# Replacements in a nanobody against Hfq

The target was the bacterial RNA-binding protein Hfq.

Target sequence: MQDPFLNTLRREKVPVTVFLVNGIKLQGVITSFDNYCLLLKNSVTQLVFKHAISTVMPSRNIHTGDEHHRDERPAPRSESSAPKDKE

Starting nanobody, numbered sequentially along the chain: DVQLVESGGGSVQAGGSLRLSCAASGKTSSLYVMGWFRQAPGKEREGVAAGTRSGRVTYYADSVKGRFTVSLDNAENTVYLQMNSLKPEDTALYYCAAFSPGSKGTVFEEGADYWGQGTQVTVSS

All structures and binding outcomes here were computed predictions, not assay measurements.

## CDR3 and CDR2 at the Hfq strands

Variant 1 changed glutamate 109 to serine in CDR3, and predicted binding stayed about the same. Neither side chain held a steady contact with Hfq, which probably explained why removing the charge mattered so little. The starting design remained the parent, the design on which the next variant was built.

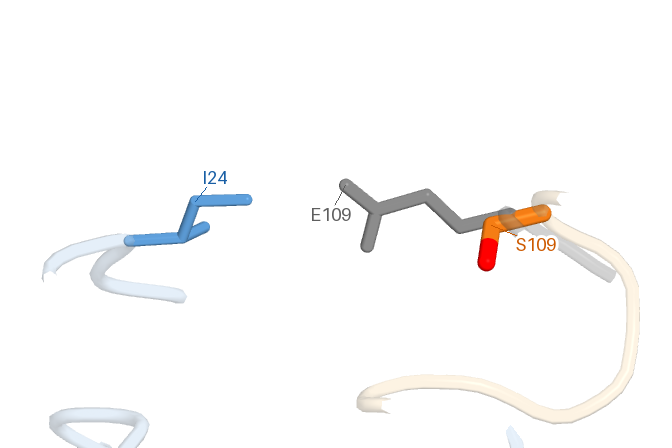
Glutamate 109 (gray) to serine (orange), with Ile24 of the target (blue). These views use one predicted model apiece and draw its polar contacts as dashes; only those that persist from model to model count as bonds in the text.

Variant 2 combined arginine 56 to tyrosine in CDR2 with glycine 105 to isoleucine in CDR3, leaving the modelled interface about as good as the parent's. Arg56 had rested against Hfq Asp34, whereas the tyrosine only grazed that region. Ile105 kept the backbone hydrogen bond to Hfq Phe49 and added packing against the target's Leu20, Asn22 and Ala52. Gain and loss may have cancelled, and neither replacement was kept.

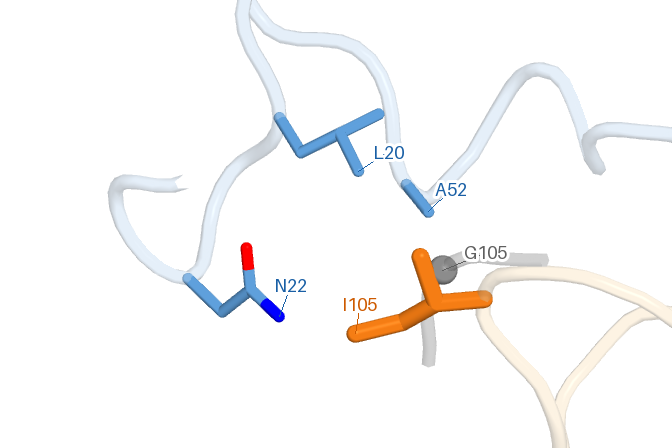
Glycine 105 to isoleucine, with Hfq Leu20, Asn22 and Ala52.

Variant 3, valine 57 to glutamine in CDR2, was predicted to bind far worse. The valine had nestled among Hfq Ser32, Phe33, Asp34, Leu39 and Leu47. With glutamine, the nanobody could not be placed reliably on the target. A longer, polar side chain probably suited this partly hydrophobic patch poorly.

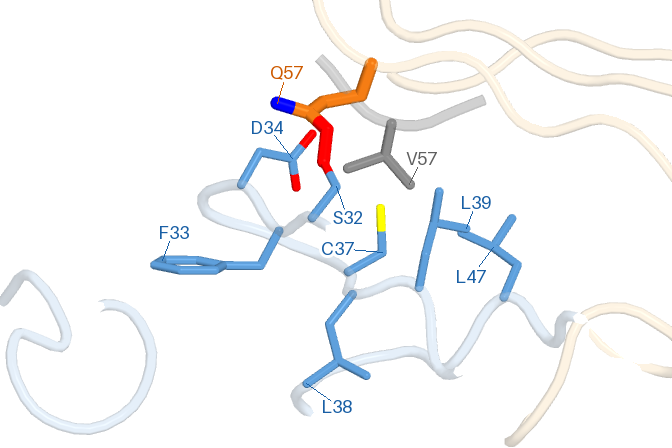
Valine 57 to glutamine, with Hfq residues including Phe33, Asp34, Leu39 and Leu47.

Variant 4 changed glutamate 109 to proline, with no appreciable effect on predicted binding. Where the glutamate had lacked a steady partner, proline brushed Hfq Thr45. The backbone hydrogen bond to Hfq Phe49 passed from nanobody Gly105 to Thr106, and nanobody Val107 lost its bond to Hfq Leu47. The loop seemed to have traded one arrangement for a comparable one, and the parent stayed.

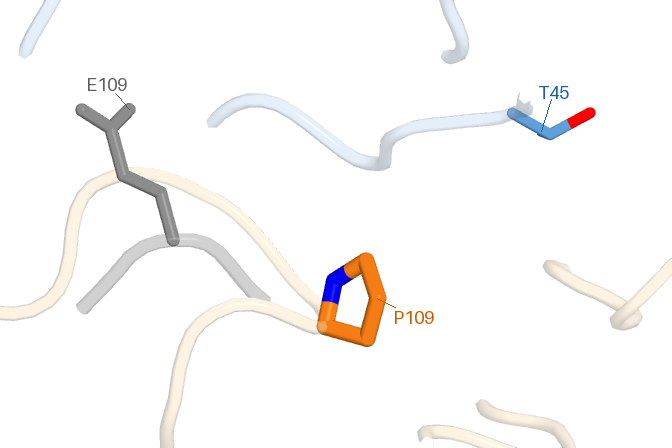
Glutamate 109 to proline beside Hfq Thr45, with the parent laid onto the new pose.

In variant 5, glycine 105 to proline, the modelled interface improved. Glycine's backbone hydrogen bond to Hfq Phe49 disappeared, and the proline made only light contact with the target's Phe49 and His51. Elsewhere, nanobody Tyr59 gained packing against Hfq Leu39 and Leu47, while contact with Hfq Cys37 moved from nanobody Tyr32 and Thr52 to Val57. Proline restricts the backbone, so it may have favored a loop shape that seated the nanobody better. This variant became the parent.

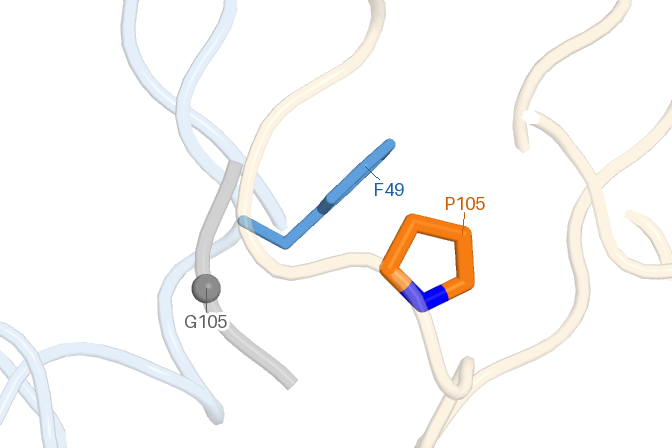
Glycine 105 to proline near Hfq Phe49, with the earlier nanobody laid onto the new pose.

## Around Hfq His51, Leu39 and Leu47

Variant 6 changed glycine 102 to aspartate in CDR3, and the modelled interface deteriorated sharply. Both residues only skimmed Hfq His51, but nanobody Pro101 lost its packing against Hfq Tyr36, as did nanobody Tyr59 against Hfq Leu47. The loop may have needed glycine's backbone freedom or tolerated the new charge poorly.

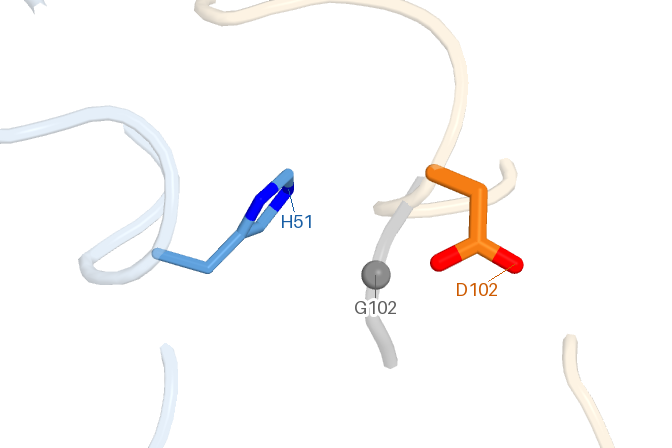
Glycine 102 to aspartate, with Hfq His51.

Variant 7 paired threonine 58 to lysine in CDR2 with lysine 104 to alanine in CDR3 and was predicted to bind worse. Position 58 remained in marginal contact with Hfq Leu39. Lys104 had held no steady contact, and alanine just reached Hfq Phe49. The nanobody shifted, however, and its Tyr59 and Phe99 came away from the target's Leu47 and Phe49, respectively. This variant alone could not show which replacement was responsible.

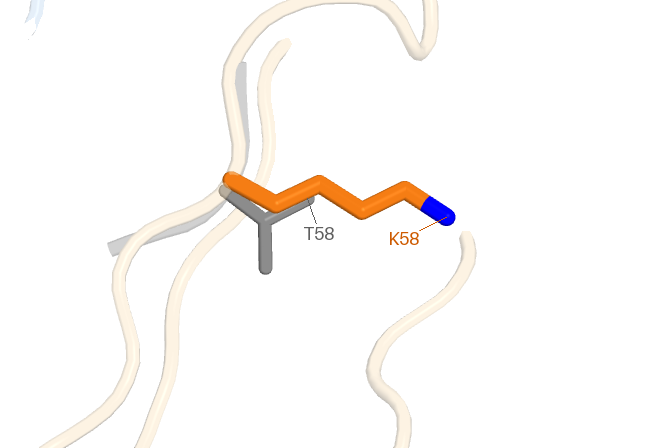
Threonine 58 to lysine, with no Hfq residue close enough to draw.

With variant 8, alanine 50 to tyrosine in CDR2, predicted binding became far worse. The tyrosine pressed against Hfq Leu47, which alanine had hardly reached, but the pose moved. Nanobody Tyr59, Phe99 and Pro101 lost their respective contacts with Hfq Leu47, Phe49 and Tyr36. The large ring probably made its own contact at the cost of displacing others.

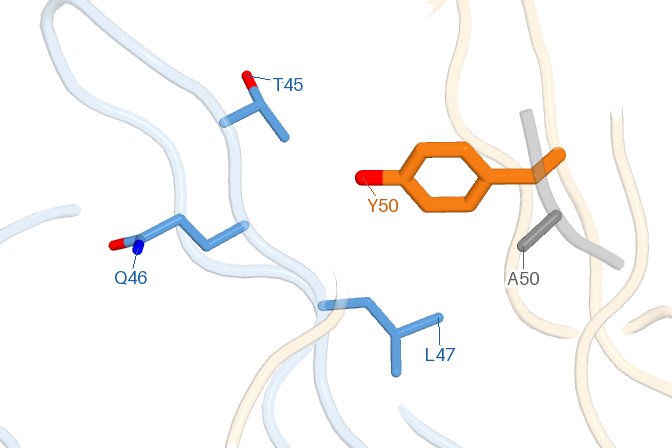
Alanine 50 to tyrosine, with Hfq Thr45, Gln46 and Leu47.

Variant 9 carried lysine 104 to alanine alone, and the modelled interface deteriorated greatly. Alanine again brushed Hfq Phe49 and the pose again shifted. Nanobody Ser103 lost its backbone hydrogen bond to Hfq His51, and nanobody Tyr59 and Pro101 lost packing. This replacement was therefore enough to account for the decline in variant 7. Despite lacking a steady target contact, the lysine may have supported the loop's shape or supplied a useful charge.

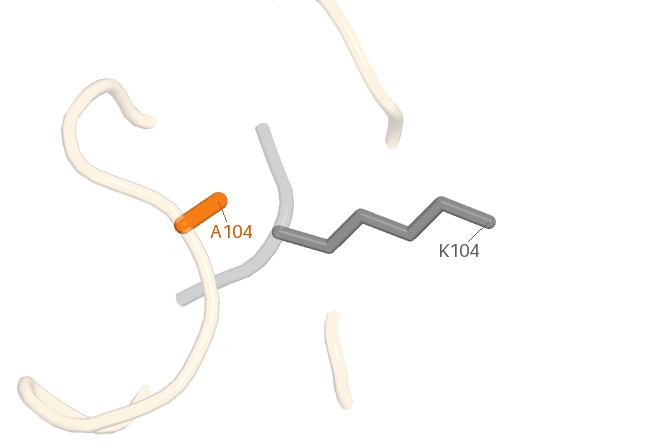
Lysine 104 to alanine, with the parent laid onto the new pose and no Hfq residue near enough to draw.

## The aromatic residues Tyr36 and Phe49 of Hfq

Variant 10, phenylalanine 99 to methionine in CDR3, was predicted to bind much worse. Methionine still lay against Hfq Phe49, but the backbone hydrogen bond from nanobody Ser103 to Hfq His51 was lost, along with the packing of nanobody Tyr59 against Hfq Leu47. A flexible chain was apparently a poor substitute for a rigid ring meeting another ring.

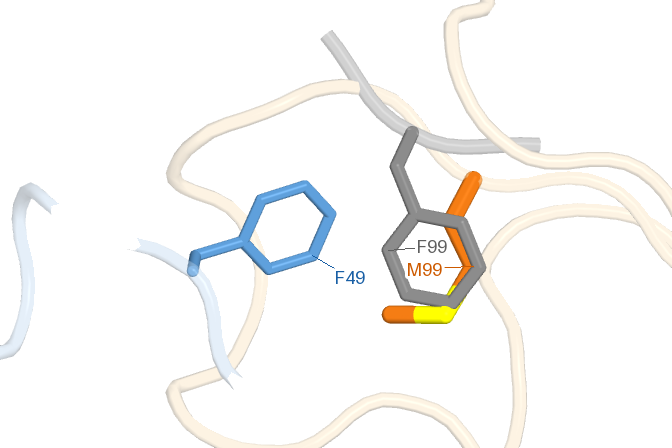
Phenylalanine 99 to methionine, with Hfq Phe49.

Variant 11 changed tyrosine 32 to valine in CDR1, and the modelled interface deteriorated by a wide margin. Valine kept the tyrosine's contact with Hfq Tyr36 and added one with Hfq Phe49, yet nanobody Pro101 and Tyr59 lost their hold on the target's Tyr36 and Leu47. The smaller residue probably could not supply the broad surface or hydrogen-bonding hydroxyl of tyrosine.

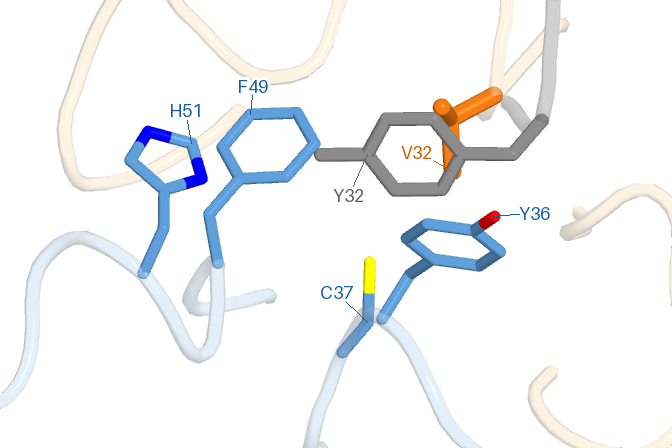
Tyrosine 32 to valine, with Hfq Tyr36, Cys37, Phe49 and His51.

## Along CDR3 and the neighboring loops

Variant 12 combined serine 100 to proline with glutamate 109 to serine, both in CDR3, and was predicted to bind better. Neither position touched Hfq steadily before or after, so contacts did not explain the gain. Ser109 had been neutral in the starting design, which hinted at loop stiffening by Pro100, but the proline was never tried alone. Both replacements joined Pro105 in the new parent.

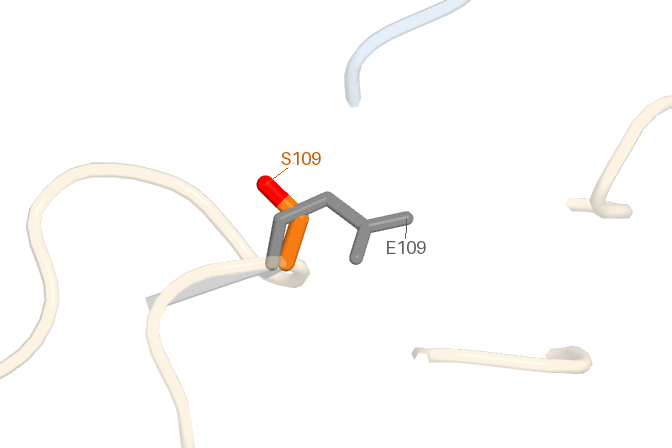
Glutamate 109 to serine, with no Hfq residue within drawing range.

Variant 13 brought together valine 57 to proline and threonine 106 to asparagine, and predicted binding was far worse. In the parent, Val57 covered the patch around Hfq Leu39 and Leu47, while Thr106 in CDR3 lay against Hfq Ala52 and shared a backbone hydrogen bond with Hfq Phe49. No trustworthy pose emerged for the variant. Either replacement could have disrupted an anchoring point.

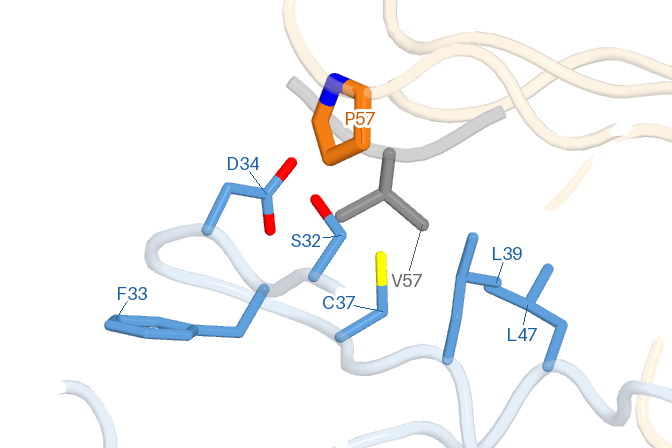
Valine 57 to proline, with Hfq Ser32, Phe33, Asp34, Cys37, Leu39 and Leu47.

In variant 14, serine 103 to arginine in CDR3, the modelled interface deteriorated. Serine had sat against Hfq Phe49 and formed both backbone and side-chain hydrogen bonds with Hfq His51. Arginine retained only the backbone bond, suggesting that the short hydroxyl side chain fitted a spot that the long, charged one could not use.

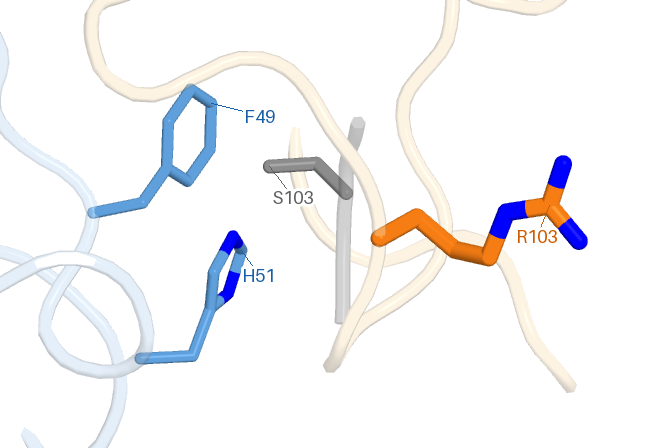
Serine 103 to arginine, with Hfq Phe49 and His51.

Variant 15, threonine 106 to aspartate, was predicted to bind far worse. Threonine had contacted Hfq Phe49 and Ala52, whereas the variant had no dependable placement. Aspartate, like the asparagine in variant 13, lacks threonine's methyl group and the branching that favors an extended backbone. Those losses may have undermined pairing with the Hfq strand, with the charge a possible further cost.

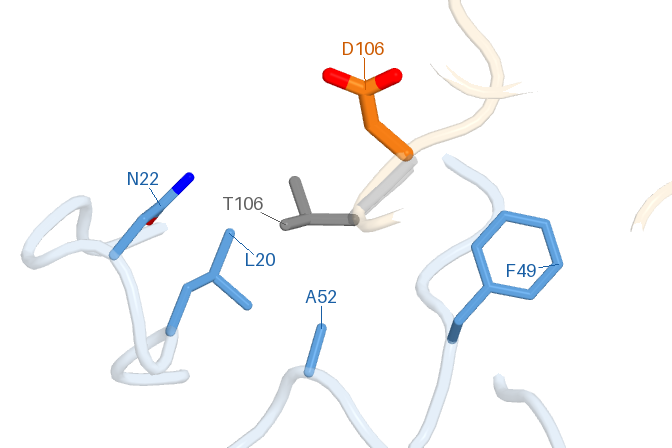
Threonine 106 to aspartate, laid onto the parent's pose, with Hfq Leu20, Asn22, Phe49 and Ala52.

Variant 16 joined threonine 58 to lysine with serine 109 to arginine, and predicted binding was essentially unchanged. Position 58 still only grazed Hfq Leu39. Arg109 formed a hydrogen bond to Hfq Gln46 where serine had no steady partner, but such a bond may gain little if water competes for it. The parent was retained.

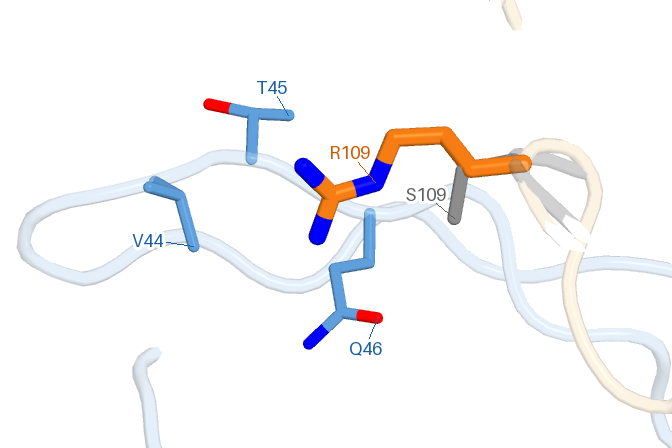
Serine 109 to arginine, with Hfq Val44, Thr45 and Gln46.

Variant 17 changed valine 33 to phenylalanine in CDR1 and proline 101 to valine in CDR3, and the modelled interface deteriorated severely. The new residues kept their respective contacts with Hfq Phe49 and Tyr36. In CDR2, however, Ser54 lost packing against Hfq Asp34, and Val57 against Hfq Ser32 and Leu47. Added bulk or a looser CDR3 could have unsettled that loop, but the two effects were not separated.

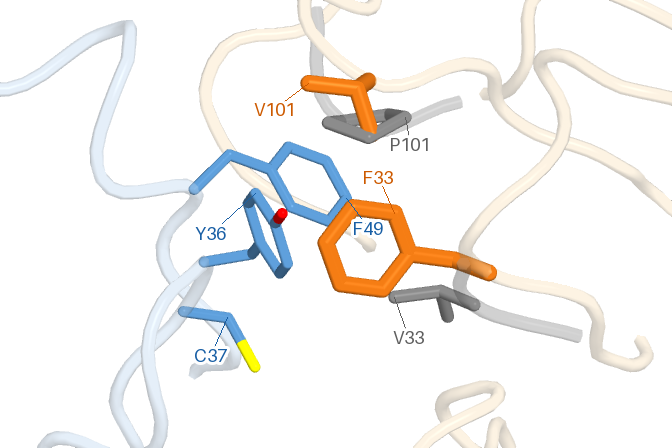
Valine 33 to phenylalanine and proline 101 to valine, with Hfq Tyr36, Cys37 and Phe49.

## The whole interface

The best design was variant 12, which carried serine 100 to proline, glycine 105 to proline and glutamate 109 to serine. It was predicted to bind far better than the starting nanobody, and its interface was modelled with confidence.

Final sequence: DVQLVESGGGSVQAGGSLRLSCAASGKTSSLYVMGWFRQAPGKEREGVAAGTRSGRVTYYADSVKGRFTVSLDNAENTVYLQMNSLKPEDTALYYCAAFPPGSKPTVFSEGADYWGQGTQVTVSS

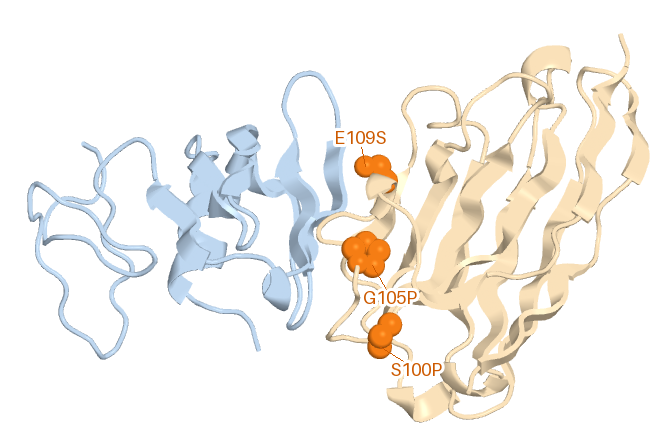
The final complex, with Hfq pale blue, the nanobody pale orange and the side chains that differ from the start as orange spheres.

The predictions favored a binder that surrounded Hfq Asp34 with hydroxyl groups, here from Tyr32, Thr52 and Ser54, and covered Hfq Leu39 and Leu47 with a compact Val57 and an aromatic Tyr59. They preferred rings at nanobody positions 32 and 99, against the target's Tyr36 and Phe49. In CDR3, they favored a small, polar Ser103 at Hfq His51 and a branched Thr106 beside Hfq Ala52. The backbones of nanobody Thr106 and Phe108 paired with those of Hfq Phe49 and Leu47.

The predicted gains came from proline-containing variants altered at CDR3 positions with little direct contact, plausibly through loop shape. The predictions disfavored bulk at nanobody position 50, glutamine at 57, aspartate at 102 or 106, arginine at 103 and alanine in place of Lys104. Above all, they favored keeping the existing contacts seated over adding a new one at their expense.